The target was the lipocalin-like domain-containing protein from a Marinimicrobia bacterium.

Target sequence: MKMIFVLLISIIFFYSCEEEEVIEEQSLVGSWEQFEKKTTSSGGWQPLPNGFFWNITFNSDGTHINAQGNFMATYDCTGTWLVSGSRLTIANDCGRKKQDLKMHFSIEDSVLSWVHEFSEAGEKFKRK

Starting minibinder sequence: SESVAEAFRILDELTRIGEAGGPTPEQREEAKELFVRAIRIALASGDEELLRALYAFMRKHSSYQVQQNILYEAFGGDDDRVDEAMAILERAAQ

Here is the predicted structure of the unmutated complex.
């Protein structure tokens, strides 16, 4: 009886370890739709003006697809992204390619928020 | 001047178009052309009130990247002209 109990417990733990995959609670991978912005660090979060949008998909292979615009212009871009700790770097293959976007980001309750390192601008996205 | 007055009328029109929402592709292109025209008037005139109004409009209705891309296309892909234009606008807003 004792040895059978130990065997059963060991088998349960073994199967749990072998078949269980760690599902990350927070991941940039996926599709996101902007719903708020701020233009200064001292300003509050504001709703988007009519026609203002930013949709971005982060792919697990380090690529992205994004569309952003307003009522005057829209831009569809692809490019690459990289994460190091809480820092996100985004490179675009369209428009002005002079510099990468660099921001500090966080994800909480399916909301992605970021603030650009040198501008005071920020964006908030909900998971699609 | 008449040019500066026209640029202010353009900003008023763009504000109405932006608030209405839902532009067709043709209406969007027309709005972009109006915006570029207002920017060119402001830069050529150096009128400080117009430059400040334009900068405020840009911060409300464009991300930094969208406004940079509009100017980049308007200036034929000339990064130095875009940098110069942005510096003029930012300085006037101080």
């Amino acid at each position: 009886m004792k040895m059978i109990f130990v065997l059963l417990i060991s088998i349960i733990f073994f199967y749990s370890c072998e078949e269980e995959e760690v599902i990350e609670e927070q991941s940039l991978v996926g599709s996101w739709e902007q719903f708020e912005k701020k233009t200064t660090s001292s300003g509050g979060w504001q709703p988007l003006p009519n026609g203002f949008f930013w949709n971005i998909t982060f792919n697990s292979d380090g690529t992205h697809i994004n569309a952003q615009g307003n009522f005057m212009a829209t831009y569809d871009c692809t490019g690459t992204w990289l994460v190091s700790g809480s820092r996100l770097t985004i490179a675009n293959d369209c428009g002005r390619k002079k510099q990468d976007l660099k921001m500090h980001f966080s994800i909480e309750d399916s909301v992605l928020s970021w603030v650009h390192e040198f501008s005071e601008a920020g964006e908030k996205f909900k998971r699609k | 001047s008449e040019s500066v007055a026209e640029a202010f009328r353009i900003l008023d029109e763009l504000t109405r178009i932006g608030e209405a929402g839902g532009p067709t592709p043709e209406q969007r292109e027309e709005a972009k052309e109006l915006f570029v025209r207002a920017i060119r008037i402001a830069l050529a005139s150096g009128d400080e009130e117009l430059l400040r109004a334009l900068y405020a409009f840009m911060r409300k209705h464009s991300s930094y990247q969208v406004q940079q891309n509009i100017l980049y296309e308007a200036f034929g892909g000339d990064d130095d002209r875009v940098d110069e234009a942005m510096a003029i606008l930012e300085r006037a807003a101080q």

All structures and binding outcomes described here came from computation, not from measurement.

## Candidate 1: I17D and K32E

In the starting design, which served as the reference, binder Ile17 in helix 1 lay against target Phe71, and binder Lys32 in helix 2 against target Met72. With I17D and K32E, the candidate was predicted to bind far worse. It could not be placed reliably on the target. Carboxylates probably suited these two nonpolar partners poorly, though neither substitution was tested alone.

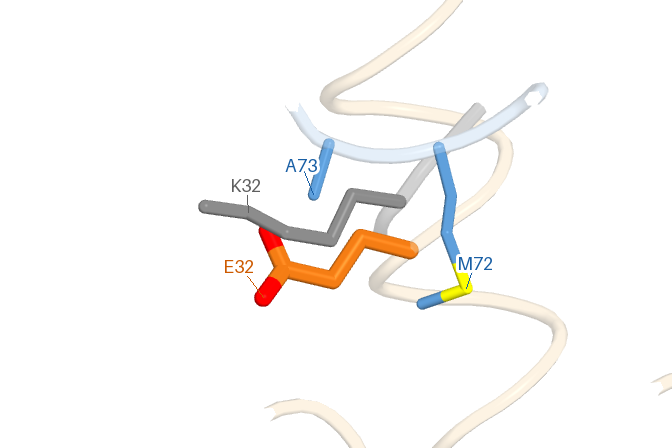
K32E near target Met72 and Ala73, with the old side chain gray, the new one orange and target residues blue. Throughout, dashed lines are the polar contacts of just the one model drawn; some don't hold up in repeat predictions, and the text doesn't count them.

## Candidate 2: S62L

S62L replaced a binder loop serine that hydrogen-bonded to target Asn70. The result was a poorer predicted binder. The leucine touched target Asn70 and Met72 but made no hydrogen bond, and binder Ala31 and Val66 lost contact with target Met72 and Gly69, respectively. A small polar side chain seemed to fit this spot better than added nonpolar bulk.

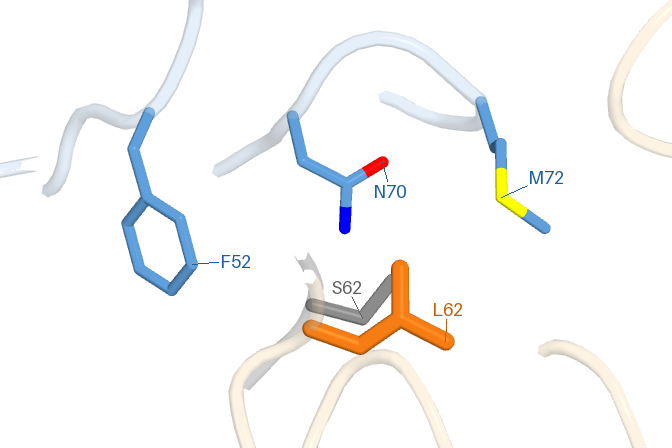
S62L with target Phe52, Asn70 and Met72.

## Candidate 3: K32F and Y72T

K32F changed the binder lysine beside target Met72, while Y72T shortened a helix 4 residue resting on target Gly95 and Arg96. By the model, this candidate was much less likely to bind. No dependable binding arrangement emerged, so contacts could not explain the result. A rigid ring may have been harder to accommodate than the flexible lysine.

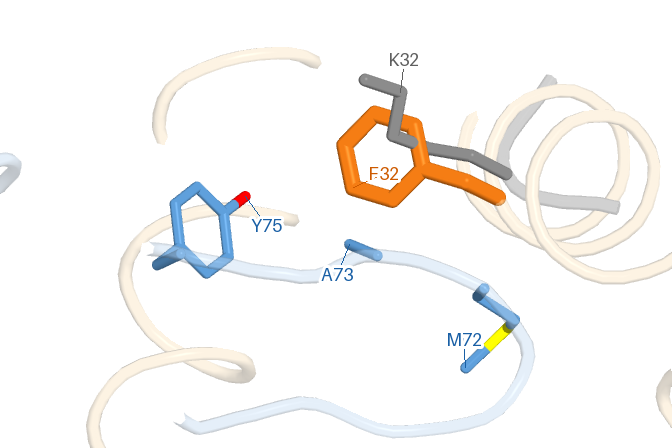
K32F overlaid on the reference pose, with target Met72, Ala73 and Tyr75.

## Candidate 4: V82Y

Binder Val82 in helix 5 touched target Arg96. Enlarging it through V82Y was predicted to diminish binding. The tyrosine found no lasting partner, and binder Gln68 and Asn69 lost their hydrogen bonds to target Arg96, with the glutamine switching to target Gln99. The larger ring probably disturbed the polar network around the arginine.

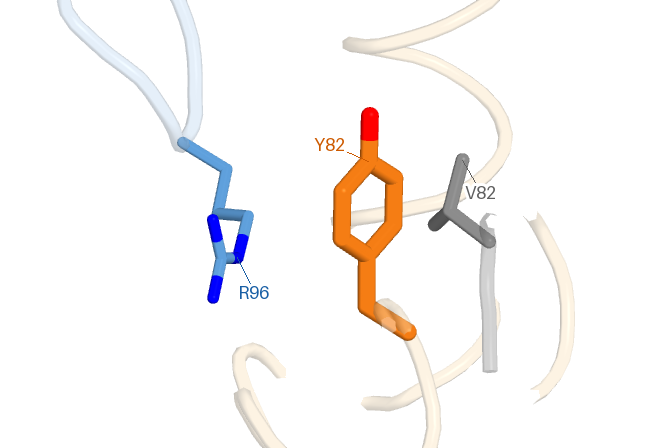
V82Y beside target Arg96.

## Candidate 5: F35H and D79E

F35H altered a helix 2 ring that contacted target Met72. D79E lengthened a helix 5 aspartate that held target Arg96 through a salt bridge, packing and a backbone hydrogen bond. The pair was predicted to boost binding and was carried forward as the reference.

Binder His35 still touched target Met72, while binder Glu79 lay against target Lys97 and hydrogen-bonded to its backbone. Binder Gln68 and Asn69 gave up their bonds to target Arg96. Either the longer reach of glutamate or the smaller, more polar histidine ring could have helped.

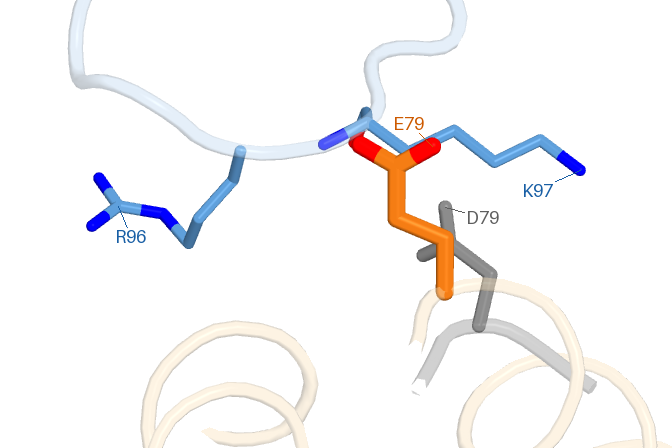
D79E with target Arg96 and Lys97.

## Candidate 6: Y72M and E73K

Y72M and E73K changed neighbors in helix 4. Binder Tyr72 had touched target Arg96 and bonded to the backbone of target Gly95, and binder Glu73 had hydrogen-bonded to target Tyr75. Predicted binding was about the same, and the reference was kept. The methionine stayed against the arginine, while the lysine had no stable partner. New contacts, including binder Ser63 with target Trp54, may have offset the lost bonds.

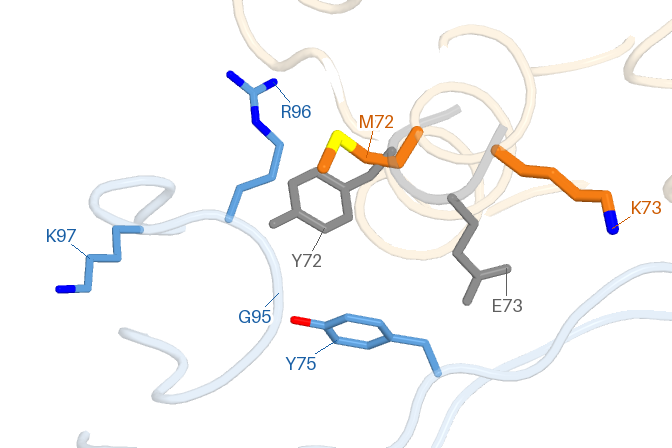
Y72M and E73K with target Tyr75, Gly95, Arg96 and Lys97.

## Candidate 7: Y72S

Y72S removed the binder ring that met target Gly95 and Arg96. By the score, the candidate was level with the reference and did not replace it. Serine kept the arginine contact without the bond to the glycine backbone, and binder Gln65 gained packing against target Gln68, Asp93 and Gly95. The aromatic ring appeared dispensable here.

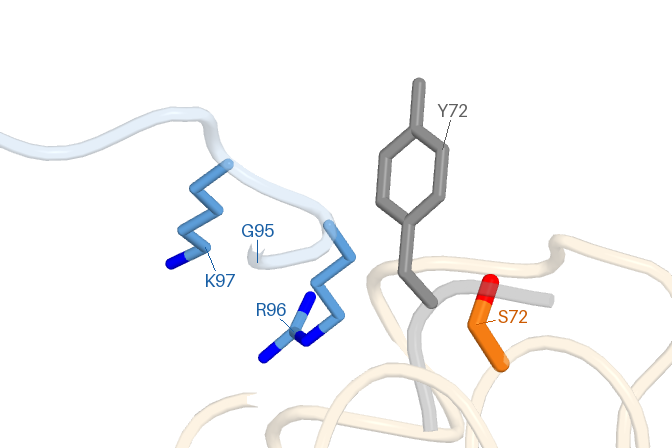
Y72S near target Gly95, Arg96 and Lys97.

## Candidate 8: G18Y and I70F

G18Y added a ring in helix 1, where glycine only grazed target Asn50 and Phe71. I70F enlarged a helix 4 residue that contacted target Ala73 and Tyr75 and bonded to the latter through its backbone. This was a far poorer predicted binder. Its position on the target was uncertain. Crowding by either ring was a plausible cause.

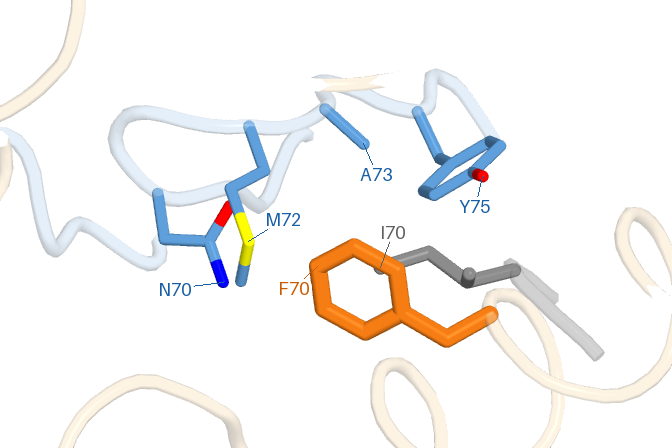
I70F overlaid on the reference pose, with target Asn70, Met72, Ala73 and Tyr75.

## Candidate 9: R28F and R59S

Binder Arg28 in helix 2 lay along target Met72, Ala73 and Thr74, and binder Arg59 in helix 3 hydrogen-bonded to target Lys37 and Thr39. Together, R28F and R59S were inferior by the score. The phenylalanine contacted target Phe71, Met72 and Ala73, while the serine retained only the backbone bond to target Lys37. Losing the reach of the arginines to the two threonines may have outweighed the new aromatic contact.

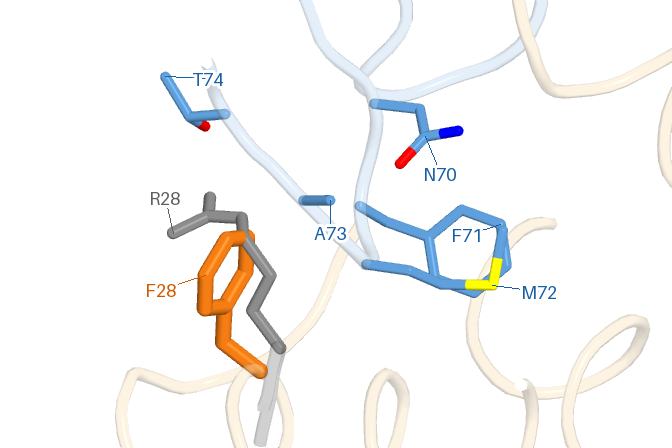
R28F with target Asn70, Phe71, Met72, Ala73 and Thr74.

## Candidate 10: A20S and E73R

A20S changed a helix 1 residue at the fringe of target Asn50, and E73R reversed the charge of the glutamate bonded to target Tyr75. The candidate was about as likely to bind, by the model, and was not adopted. The serine made no consistent contact and the arginine only brushed the tyrosine, while binder Glu79 gained a salt bridge to target Arg96. As in candidate 6, the bond from binder position 73 seemed expendable.

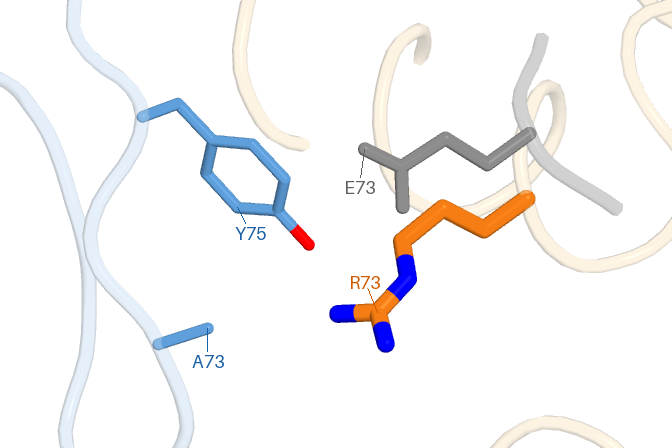
E73R near target Ala73 and Tyr75.

## Candidate 11: S62Q and E79Y

S62Q replaced the loop serine bonded to target Asn70, and E79Y replaced the glutamate bonded to the backbone of target Lys97. They were predicted to diminish binding sharply. The glutamine touched target Met72 instead of the asparagine, and binder Ile70 and Glu73 lost their bonds to target Tyr75. Because the new tyrosine still engaged target Arg96 and Lys97, the loop substitution seemed the likelier cause, consistent with S62L, although the lost charge could also have mattered.

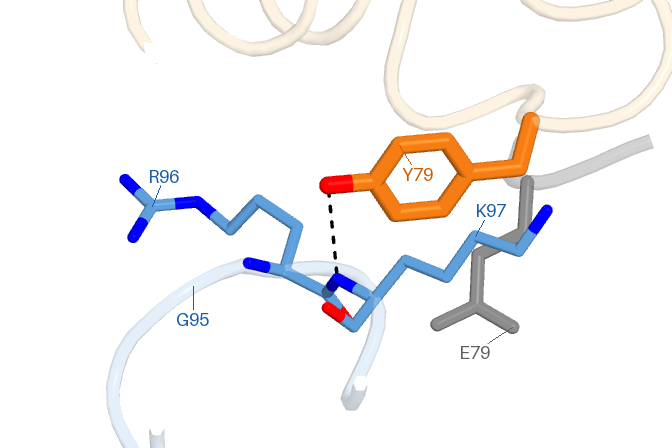
E79Y with target Gly95, Arg96 and Lys97.

## Candidate 12: A31M and E73V

A31M enlarged a helix 2 alanine nestled against target Phe71 and Met72, and E73V removed the carboxylate bonded to target Tyr75. The candidate was far inferior by the score. Methionine kept both partners and valine had no steady one. Binder Leu14 lost target Phe71, and binder Arg28 lost target Ala73 and Thr74. Since binder position 73 had tolerated other residues, the methionine may have been responsible, by displacing its neighbors.

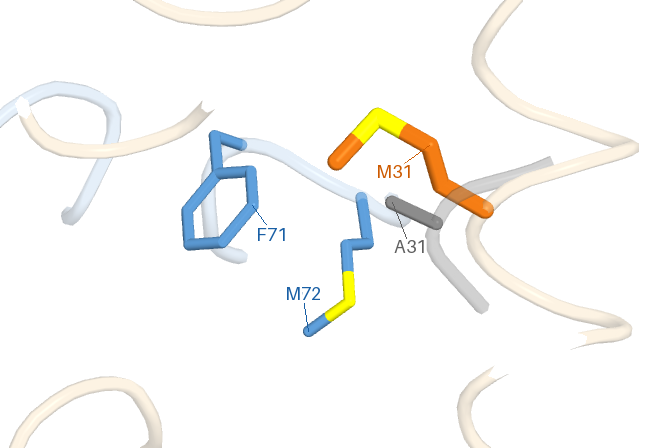
A31M beside target Phe71 and Met72.

## Candidate 13: S62P and V66N

Binder Ser62 bonded to target Asn70, and binder Val66 in helix 4 sat against target Gln68, Gly69 and Tyr75. S62P with V66N made binding much less likely, by the model. No well-defined complex was obtained. Proline removed the hydroxyl and constrained the loop, while asparagine put a polar group into a packed site, and either could have spoiled the fit.

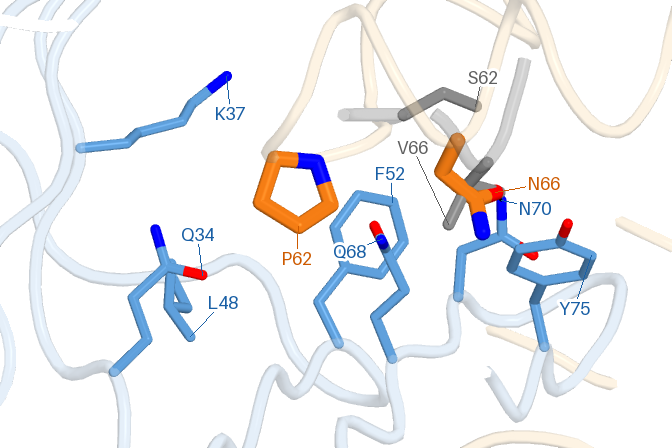
V66N and S62P with target residues including Phe52, Gln68, Asn70 and Tyr75.

## Candidate 14: G18W

G18W placed tryptophan where binder Gly18 had made only marginal contact with target Asn50 and Phe71. The candidate was predicted to bind far worse. As with the candidate containing G18Y, it had no reliable placement. This single substitution suggested that the position had little room for a large ring, however few contacts the glycine made.

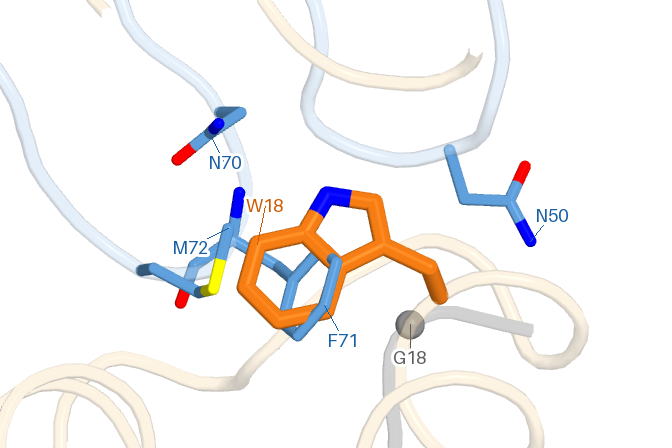
G18W overlaid on the reference pose, with target Asn50, Asn70, Phe71 and Met72.

## Candidate 15: E73D

E73D shortened by one methylene the helix 4 glutamate that touched and hydrogen-bonded to target Tyr75. This was a better predicted binder and became the reference, retaining F35H and D79E.

Binder Asp73 left the tyrosine and formed a salt bridge with target Arg96. Binder Gln65 and Gln68 gained hydrogen bonds to target Gln99, although binder Glu79 lost its bond to the target Lys97 backbone. The shorter acid probably placed its charge well for the arginine, a pairing that lysine, arginine and valine could not offer.

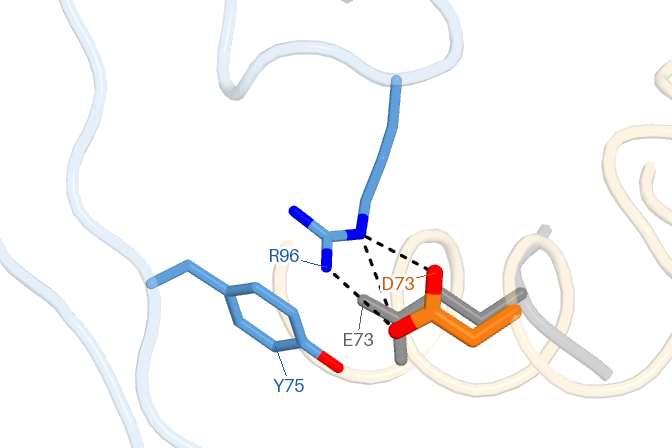
E73D with target Tyr75 and Arg96.

## Candidate 16: I70Q and Y72S

Binder Ile70 contacted target Ala73 and Tyr75, and binder Tyr72 now rested on target Arg96 and Lys97. With I70Q and Y72S, the candidate was predicted to bind worse. The glutamine still touched target Tyr75 but lost the backbone bond to it and the alanine contact, and the serine kept only the arginine. Y72S had been neutral on the previous reference, so losing the nonpolar isoleucine was the more probable cause.

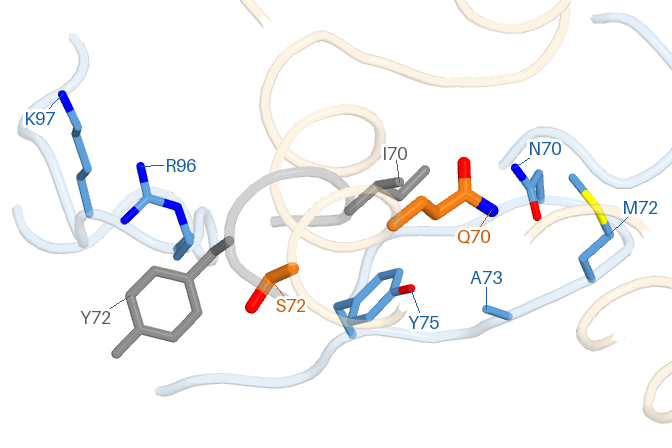
I70Q and Y72S with target residues including Ala73, Tyr75, Arg96 and Lys97.

## Candidate 17: H61Y and Y72W

H61Y changed a helix 3 residue that touched target Phe71 and bonded through its backbone to target Asn70. Y72W enlarged the ring against target Arg96 and Lys97. The candidate was comparable by the score, so the reference stood. Both new rings preserved those contacts, and binder Tyr61 also reached target Pro49, while binder Ser63 lost its bond to target Gln68. Both sites apparently accepted a larger ring without net benefit.

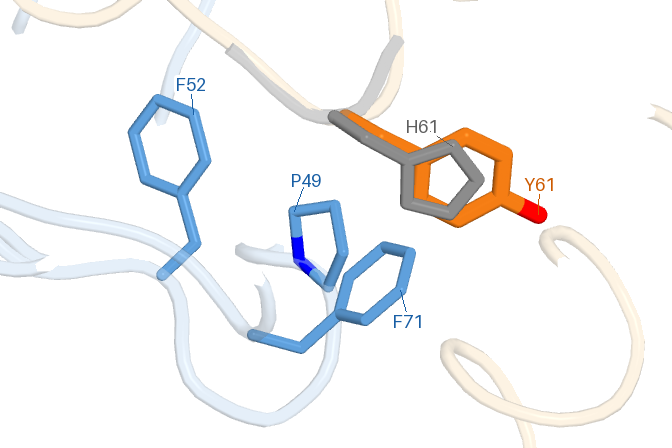
H61Y near target Pro49, Phe52 and Phe71.

## Candidate 18: Y72L and D83S

Y72L replaced the ring beside target Arg96 and Lys97, and D83S removed a helix 5 acid salt-bridged to that lysine. Predicted binding was essentially unchanged, and neither substitution was kept. The leucine touched only the lysine, and the serine had no persistent partner. This salt bridge seemed nonessential, perhaps because other binder acids remained nearby.

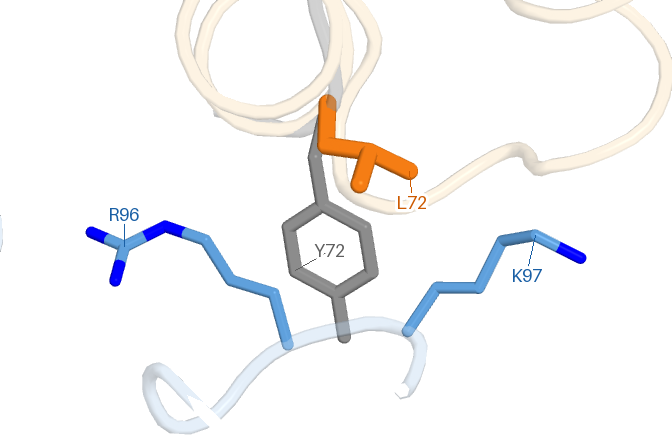
Y72L with target Arg96 and Lys97.

## Candidate 19: N69A and Y72S

N69A truncated a helix 4 asparagine that contacted target Tyr75, Cys94 and Arg96 and hydrogen-bonded to target Gln99. Y72S removed the ring against target Arg96 and Lys97. The pair was predicted to diminish binding greatly. The alanine held no stable contact, binder Gln65 lost target Gln99, and binder Val66 lost target Tyr75. The serine hydrogen-bonded to target Arg96 and had earlier been tolerated alone, which pointed to the missing asparagine as the main cause.

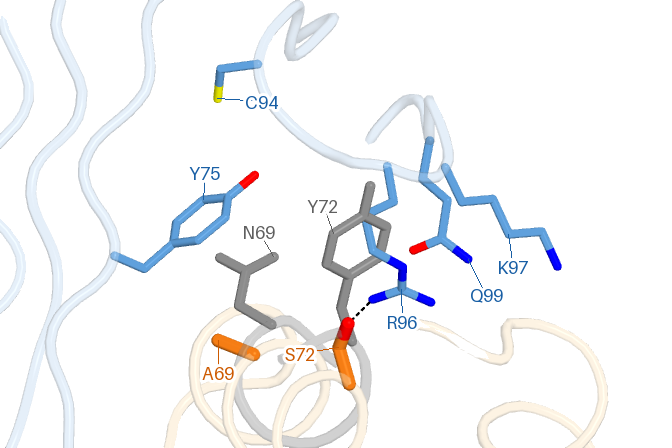
N69A and Y72S with target Tyr75, Cys94, Arg96, Lys97 and Gln99.

## Final design and what the predictions favored

Candidate 15, carrying F35H, E73D and D79E, was the best design overall. It was predicted to bind far better than the start, with a confidently modelled interface.

Final sequence: SESVAEAFRILDELTRIGEAGGPTPEQREEAKELHVRAIRIALASGDEELLRALYAFMRKHSSYQVQQNILYDAFGGDEDRVDEAMAILERAAQ

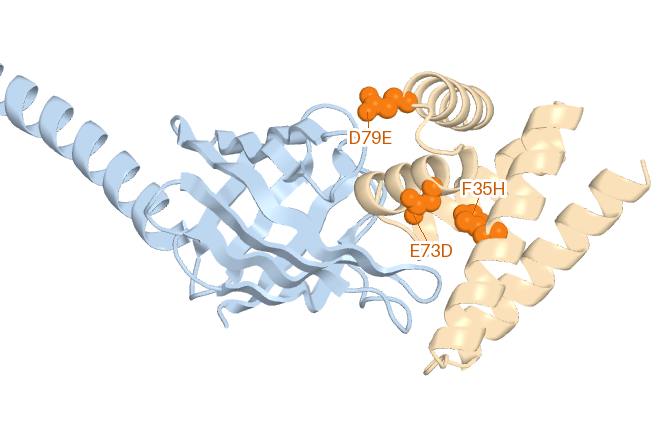
The final complex, with the target pale blue, the binder pale orange and the side chains that differ from the start as orange spheres.

The predictions favored a close, largely nonpolar fit around target Phe71 and Met72. Binder Leu14, Ile17, Pro23, Ala31 and Phe57 supplied it, with the long chains of Arg28 and Lys32 and rings at positions 35 and 61. At the center, they favored small, polar binder Ser62 for target Asn70, branched nonpolar binder Val66 and Ile70 against target Tyr75, and the amide of binder Asn69 for target Gln99. The target's basic Arg96 and Lys97 were best matched by binder Asp73 and Glu79, with E73D the only gain traced to a single substitution. Binder position 72 accepted varied side chains, and the acid at 83 appeared optional.

On the binder, the predictions argued against large rings at 18 and 82 and against replacing Ser62. Less certainly, because the substitutions came in pairs, they also disfavored acids facing the target's nonpolar patch, added bulk at binder positions 31, 32 and 70, polar residues at 66 and 70, truncation of binder Asn69, and removal of both arginines at 28 and 59.